# Mutating a minibinder against a bacterial response regulator

The target is a bacterial response regulator containing CheY-like receiver, AAA-type ATPase and DNA-binding domains, and the sequence shown may be one domain of it.

Target sequence: MTLVLYVDDDAMSLKLLEKTSLLLGYEVLICPSPKRSIALACEKQPNVIVVDMNMHEMDGVTLIRALRNQADTRHIPVLVLSATETAVGQPSSMAAGANGYLSKPVDFDELSQAIDRVLAMQK

Starting binder: MSERIKELKEEIEFILDKLEKIAKERKNPRYERMLKKFREIFKDEDEEFLEAFKNYLEELLEKAQ

Backbone model:
């Protein structure tokens, strides 16, 4: 069973992602705090982390860099969700160490496919 | 059940019907099965979640068309 960690400071977005991802057959962790998500990822070792790009406390690029700078989390695939168009937002996200980028609105099928893709790349 | 919640559920059902038709036309059974499961996640939710869920489904429908 795949464990997905969602990091997004919007409570309703987290609730929607959680409910839809449970229906897709994932185990789900949600975290509204990017700063706390680093420790949570170290502790729980999710198979993939899905990060919202635009968060109040810390933006997604900064979080990705922090995850890559920790020995316990640097290997975990990271997907970015962003309202910014892919051609504009993807380059900086990938440069920070993201493994994939999805522009909002994120179709549940696109999300599932992206998760499967980054997990397959790890093998 | 408030009149708004009843209205939102009817709107959600209508959007789900349209999305299921599109998924069937495109021969995407995984997507179709997921949409059927969606009918179950909103039954016991409050107005705030139903608004967000409806908006999400509307975005999916717009993207599909």
């Amino acid at each position: 069973m795949t464990l997905v960690l969602y990091v997004d400071d919007d409570a309703m977005s987290l609730k929607l992602l959680e409910k839809t991802s449970l229906l897709l057959g994932y185990e789900v962790l949600i975290c509204p705090s990017p700063k706390r998500s680093i420790a949570l990822a170290c502790e729980k070792q999710p198979n993939v982390i899905v990060v919202d790009m635009n968060m109040h406390e810390m933006d997604g690029v900064t979080l990705i860099r922090a995850l890559r700078n920790q020995a316990d989390t640097r290997h975990i695939p990271v997907l970015v969700l962003s309202a910014t168009e892919t051609a504009v937002g993807q380059p900086s996200s990938m440069a920070a160490g993201a493994n994939g980028y999805l522009s909002k609105p994120v179709d549940f099928d696109e999300l599932s496919q992206a998760i499967d893709r980054v997990l397959a790349m790890q093998k | 059940m408030s009149e708004r919640i009843k209205e939102l559920k009817e709107e959600i059902e209508f959007i789900l019907d349209k999305l299921e038709k599109i998924a069937k036309e495109r021969k995407n059974p995984r997507y179709e099965r997921m949409l059927k499961k969606f009918r179950e996640i909103f039954k016991d939710e409050d107005e705030e979640f139903l608004e967000a869920f409806k908006n999400y489904l509307e975005e999916l429908l717009e993207k599909a068309q």

All structures and outcomes here are computed predictions, and none is a laboratory measurement.

## Step 1: Y31I+K37W

Y31I+K37W, in binder helix 2, scores far below the starting design. Y31 lies against target D107, F108 and D109 and hydrogen-bonds to D107, whereas isoleucine meets only P105. W37 reaches beyond lysine's partner, target L23, to T20, L24, F108 and D109. However, the binder shifts and its R30 loses a salt bridge to target D109, so the broader contact may come at the cost of overall fit.

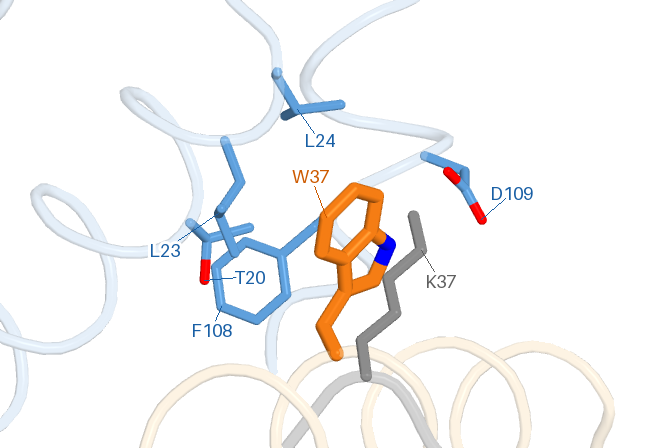
K37W beside target T20, L23, L24, F108 and D109, with the old binder laid onto the new pose, the old side chain gray, the new one orange and target residues blue. The close-ups each come from a single predicted structure, whose polar contacts are dashed; the discussion ignores those that don't recur across predictions.

## Step 2: F49R+F53Y

With F49R+F53Y in helix 3, the modelled interface deteriorates sharply. F49 covers target M12, K15, L16 and K19. Arginine gives up that coverage and puts a positive charge near K15, a likely source of repulsion. Y53 keeps phenylalanine's contact with target L16.

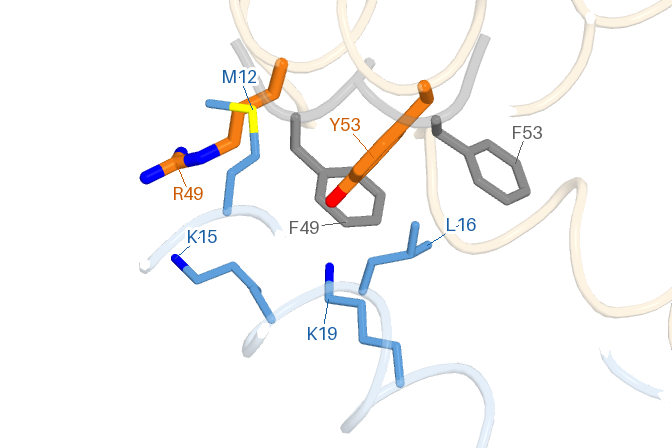
F49R+F53Y with target M12, K15, L16 and K19.

## Step 3: Y31L+M34N

Y31L+M34N is predicted to be harmful. Leucine cannot make tyrosine's hydrogen bond and only grazes target D109. M34 rests against target L23, L24 and F108, but asparagine retains just L24, and a short polar amide seems ill suited to this oily patch.

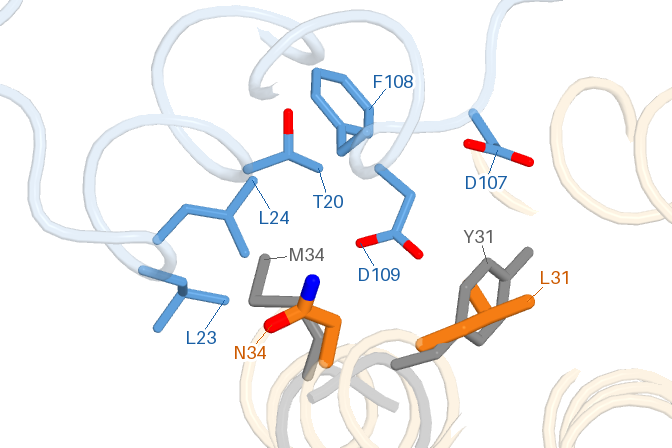
Y31L+M34N with target T20, L23, L24, D107, F108 and D109.

## Step 4: F49V+Y56H

F49V+Y56H scores far below the running best, still the starting design. The smaller valine touches target M12 and K15 but loses L16 and K19. H56 contacts target L16 and F108 without tyrosine's hydrogen bonds to the backbone of V106 and F108. Either loss could explain the drop.

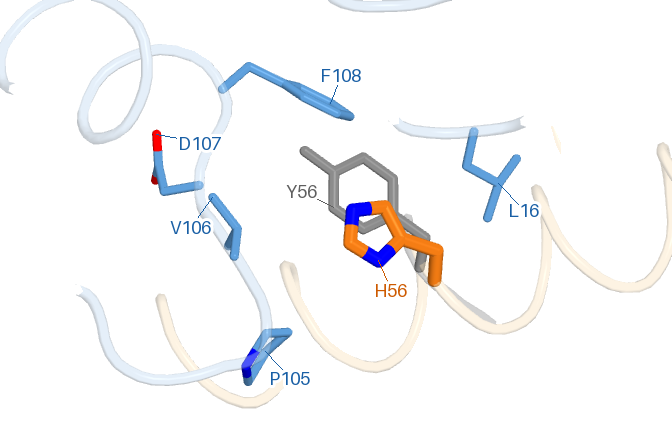
Y56H with target L16, P105, V106, D107 and F108.

## Step 5: R33F+A52H

R33F+A52H is predicted to be helpful and becomes the running best. In helix 3, A52 reaches only target M12, while histidine's ring extends to S13 and L16, plausibly filling space that alanine leaves empty. Position 33 has no steady target contact before or after. The visible change is thus at 52, although the pair cannot be separated.

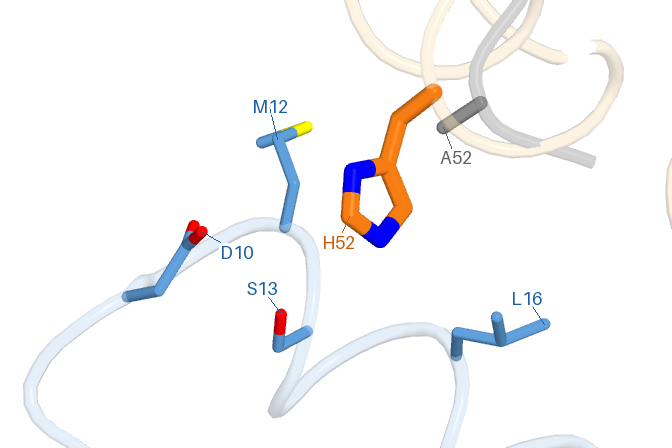
A52H with target D10, M12, S13 and L16.

## Step 6: H52Y+E59A

H52Y+E59A is predicted to be harmless, scoring about level with the running best, and is not kept. Tyrosine meets the same target residues as histidine, M12, S13 and L16, suggesting room for either ring. Alanine preserves E59's contact with target P105, so the acid group seems dispensable.

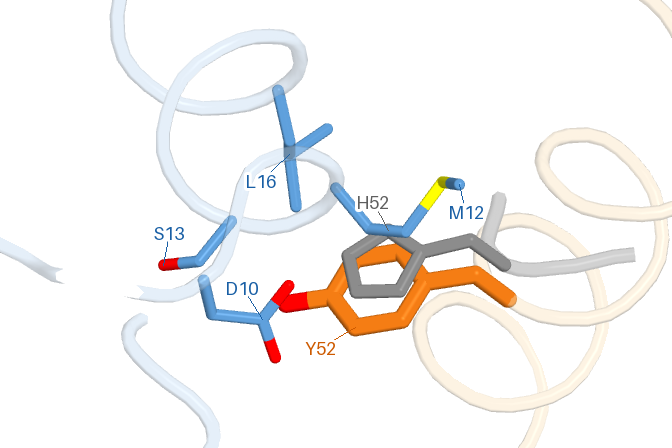
H52Y with target D10, M12, S13 and L16.

## Step 7: Y31L+M34N

Applied to the design carrying F33 and H52, Y31L+M34N again scores below the running best. L31 loses tyrosine's hydrogen bond to target D107, and N34 merely brushes L24, leaving L23 and F108. The pair therefore fares poorly in both backgrounds.

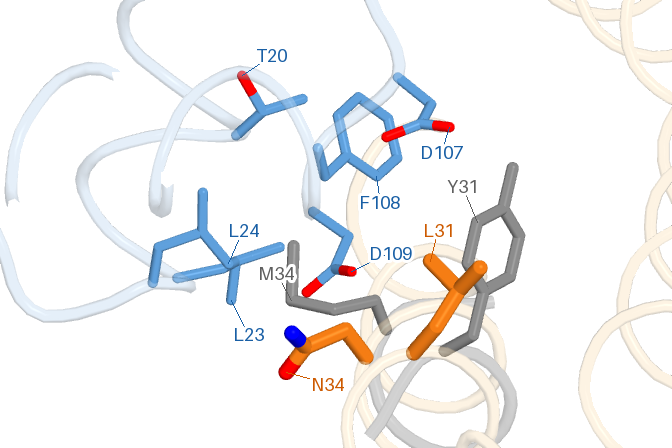
Y31L+M34N with target T20, L23, L24, D107, F108 and D109.

## Step 8: F49Y+K63R

The modelled interface deteriorates with F49Y+K63R. Near the end of helix 3, arginine reproduces lysine's contacts with target P105 and its salt bridge to E110. Y49 trades side-chain packing against target L16 for a hydrogen bond to its backbone, and binder H52 loses target S13. This site may prefer a wholly nonpolar ring.

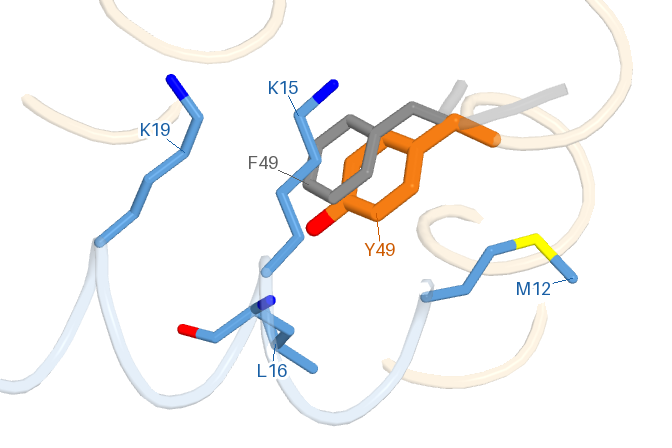
F49Y with target M12, K15, L16 and K19.

## Step 9: M34L+E45D

M34L+E45D is predicted to be harmful. Leucine keeps target L24 but loses L23 and F108. In the binder loop between helices 2 and 3, E45 forms salt bridges with target K15 and K19. Aspartate, one carbon shorter, holds neither, and a new bridge from binder D44 to K15 evidently does not rescue the pair.

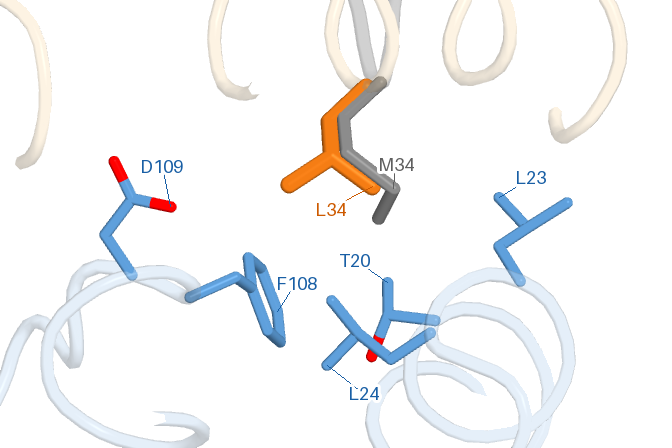
M34L with target T20, L23, L24, F108 and D109.

## Step 10: M34L+I41V

M34L+I41V scores below the running best. L34 touches target L24 and F108 this time, but again misses L23. Valine retains isoleucine's partners, target K19 and L23. The contacts change little and explain the result only weakly, though methionine's greater reach may matter.

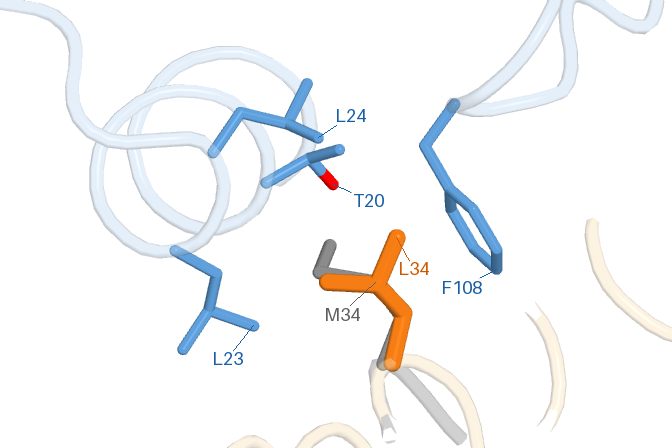
M34L with target T20, L23, L24 and F108.

## Step 11: K37I+L60F

With K37I+L60F the modelled interface improves, and both mutations join the running best. K37 touches only target L23, whereas isoleucine nestles against T20, L23 and L24, a largely nonpolar surface that should suit it. F60 lies against target D107, as leucine does, so its share of the gain is unclear. The improvement comes even though binder Y31 loses its hold on D107.

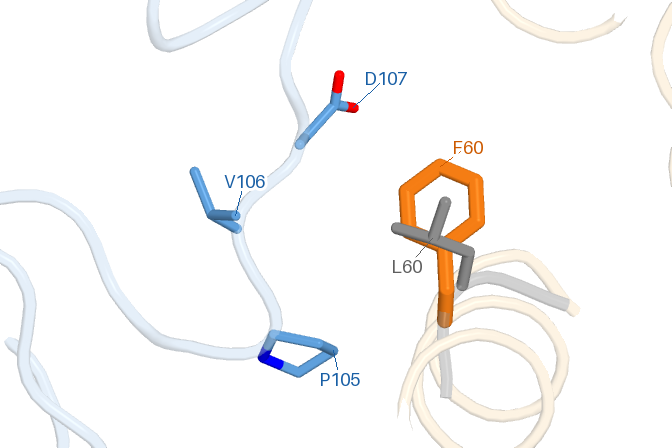
L60F with target P105, V106 and D107.

## Step 12: F38L+E59A

F38L+E59A leaves the modelled interface about as good as before and is not carried forward. Leucine maintains F38's contact with target F108, and alanine again maintains E59's with P105. Binder I37 loses target T20 and L24 without an evident net cost. Position 38 apparently does not require a ring.

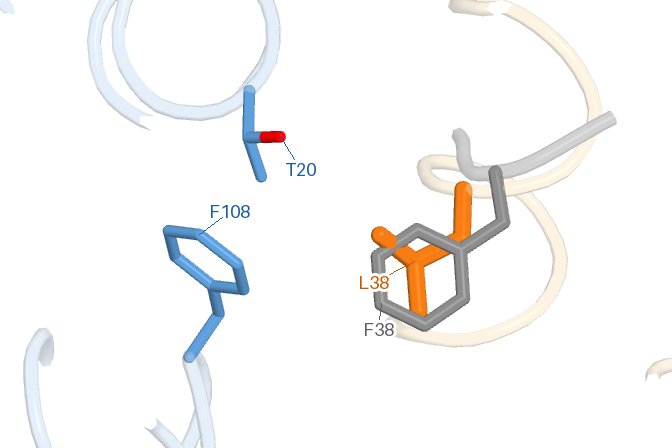
F38L with target T20 and F108.

## Step 13: F38V+F60A

F38V+F60A is predicted to be very harmful. Valine still reaches target F108, but A60 loses D107 and makes only glancing contact with P105. Binder I37 also leaves target T20 and L24, but it does so harmlessly in step 12. Reduced bulk at 38, 60 or both is a likelier cause.

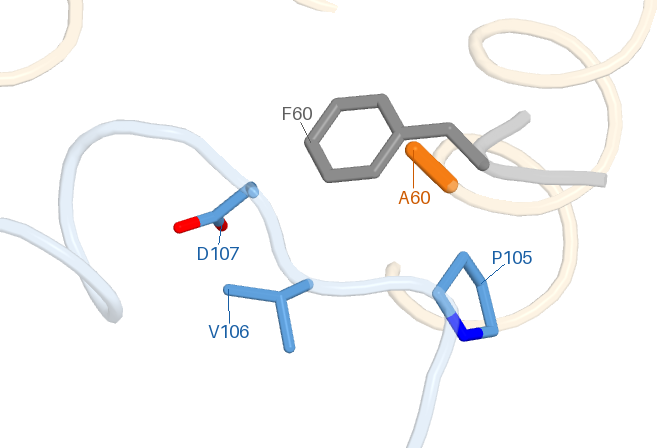
F60A with target P105, V106 and D107.

## Step 14: H52F+Y56M

H52F+Y56M scores far below the running best. F52 preserves histidine's contacts with target M12, S13 and L16. Y56 spans target L16, P105, V106 and F108 and hydrogen-bonds to the V106 backbone, while methionine keeps only L16. The contacts point to position 56 as the probable cause.

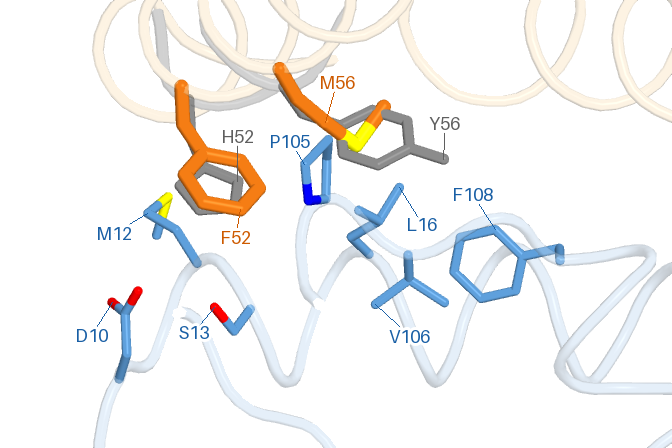
H52F+Y56M with target D10, M12, S13, L16, P105, V106 and F108.

## Step 15: F38I+E59K

Under F38I+E59K the modelled interface deteriorates markedly. I38 leaves target F108 and only skims T20 and L23, while binder R30 loses its salt bridge to target D109. K59 still touches target P105, though its charge is reversed. With leucine tolerated at 38, branching near the backbone may be a problem for isoleucine and valine, but neither is tested alone.

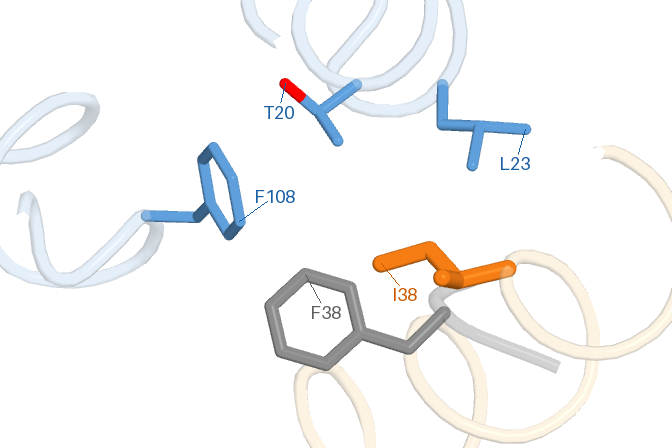
F38I with target T20, L23 and F108.

## Step 16: I37T+Y56E

I37T+Y56E is predicted to be strongly harmful. The smaller, more polar threonine holds target L23 but releases T20 and L24. E56 keeps only target L16, losing tyrosine's other packing and its backbone hydrogen bond. A carboxylate is probably a poor match for these nonpolar neighbours.

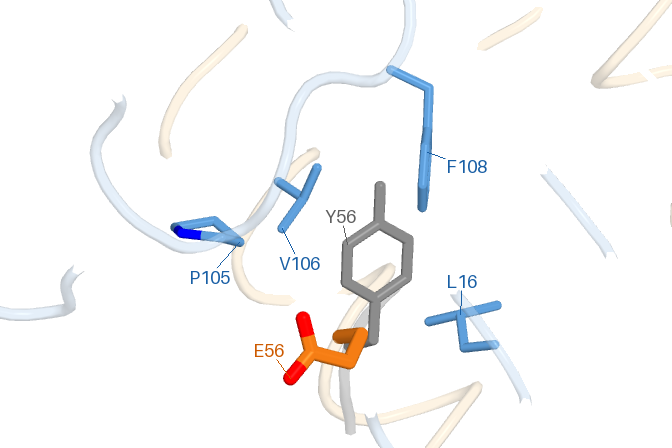
Y56E with target L16, P105, V106 and F108.

## Step 17: Y56Q+K63E

Y56Q+K63E also falls far below the running best. Glutamine can form hydrogen bonds, yet it misses the target's V106 backbone and only brushes L16 and P105. E63 stays against target P105 but loses lysine's hydrogen bond to S103. Both changes could contribute.

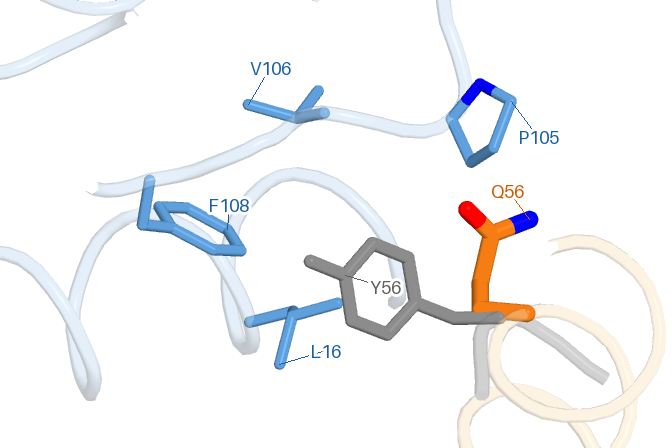
Y56Q with target L16, P105, V106 and F108.

## Step 18: H52Q+Y56F

H52Q+Y56F brings a large deterioration in the modelled interface. Phenylalanine keeps all of tyrosine's packing partners but, lacking the hydroxyl, cannot hydrogen-bond to target V106. This suggests that the ring alone is insufficient. However, Q52 also loses target S13 and L16, so the hydroxyl's role is not isolated.

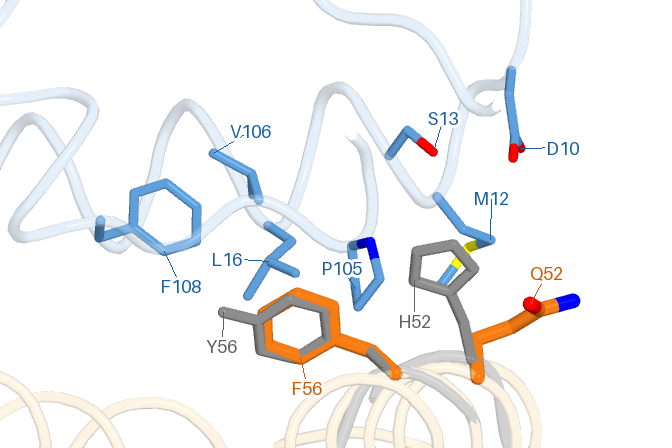
H52Q+Y56F with target D10, M12, S13, L16, P105, V106 and F108.

## Step 19: E45W+F60G

E45W+F60G scores far below the running best, and the binder can no longer be placed reliably on the target. New contacts therefore cannot be read. Tryptophan lacks the charge that pairs E45 with target K15 and K19, while glycine removes the ring beside target D107 and may destabilize helix 3.

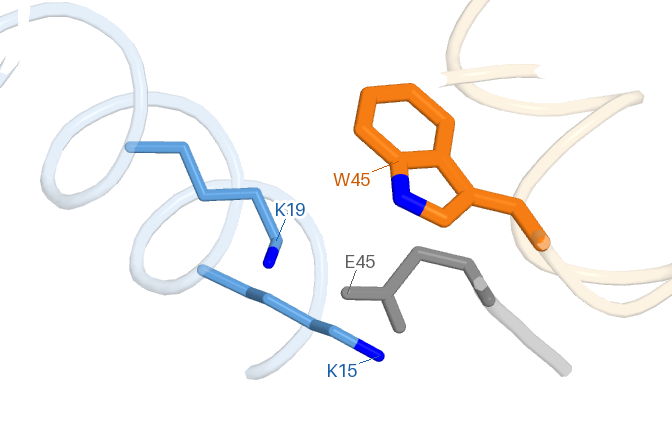
E45W with target K15 and K19.

## The final design

The best design comes from step 11 and carries R33F+K37I+A52H+L60F. It scores far above the start, and its interface is predicted with confidence. In this model, binder F33 also contacts target L24.

Final binder: MSERIKELKEEIEFILDKLEKIAKERKNPRYEFMLKIFREIFKDEDEEFLEHFKNYLEEFLEKAQ

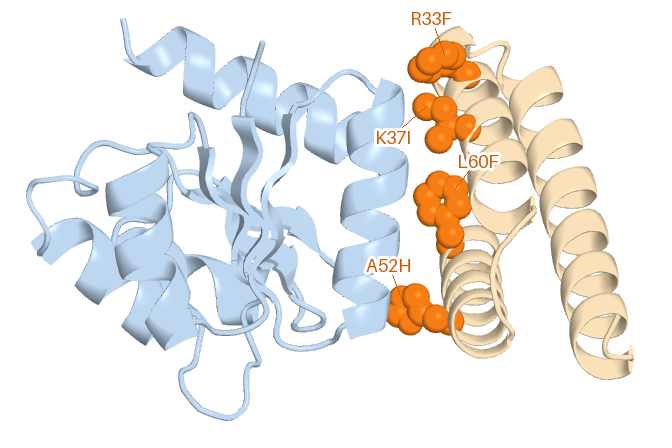
The whole final complex, with the target pale blue, the binder pale orange and side chains that differ from the start shown as orange spheres.

## What this target wants from a binder

The predictions favor nonpolar coverage of target T20, L23, L24 and F108 by binder helix 2. Methionine suits position 34, isoleucine 37, and phenylalanine or leucine 38, with F33 and I41 alongside. On helix 3, they favor phenylalanine at 49 over target M12, K15, L16 and K19, and a ring such as histidine or tyrosine at 52, beside M12, S13 and L16.

The most consistent preference is tyrosine at binder position 56, which combines broad packing with a hydrogen bond to the target's V106 backbone. Every replacement tried loses that bond and belongs to a much poorer design. A large hydrophobic residue is favored at 60, whereas 59 tolerates alanine.

Around this core, the favored design keeps E45 paired with target K15 and K19, R30 with target D109, and K63 hydrogen-bonded to target S103. The predictions argue against positive charge at binder position 49, a shorter or uncharged residue at 45, small side chains at 60, and short polar ones at 34 or 37. Because all mutations come in pairs, these position-by-position preferences remain inferences.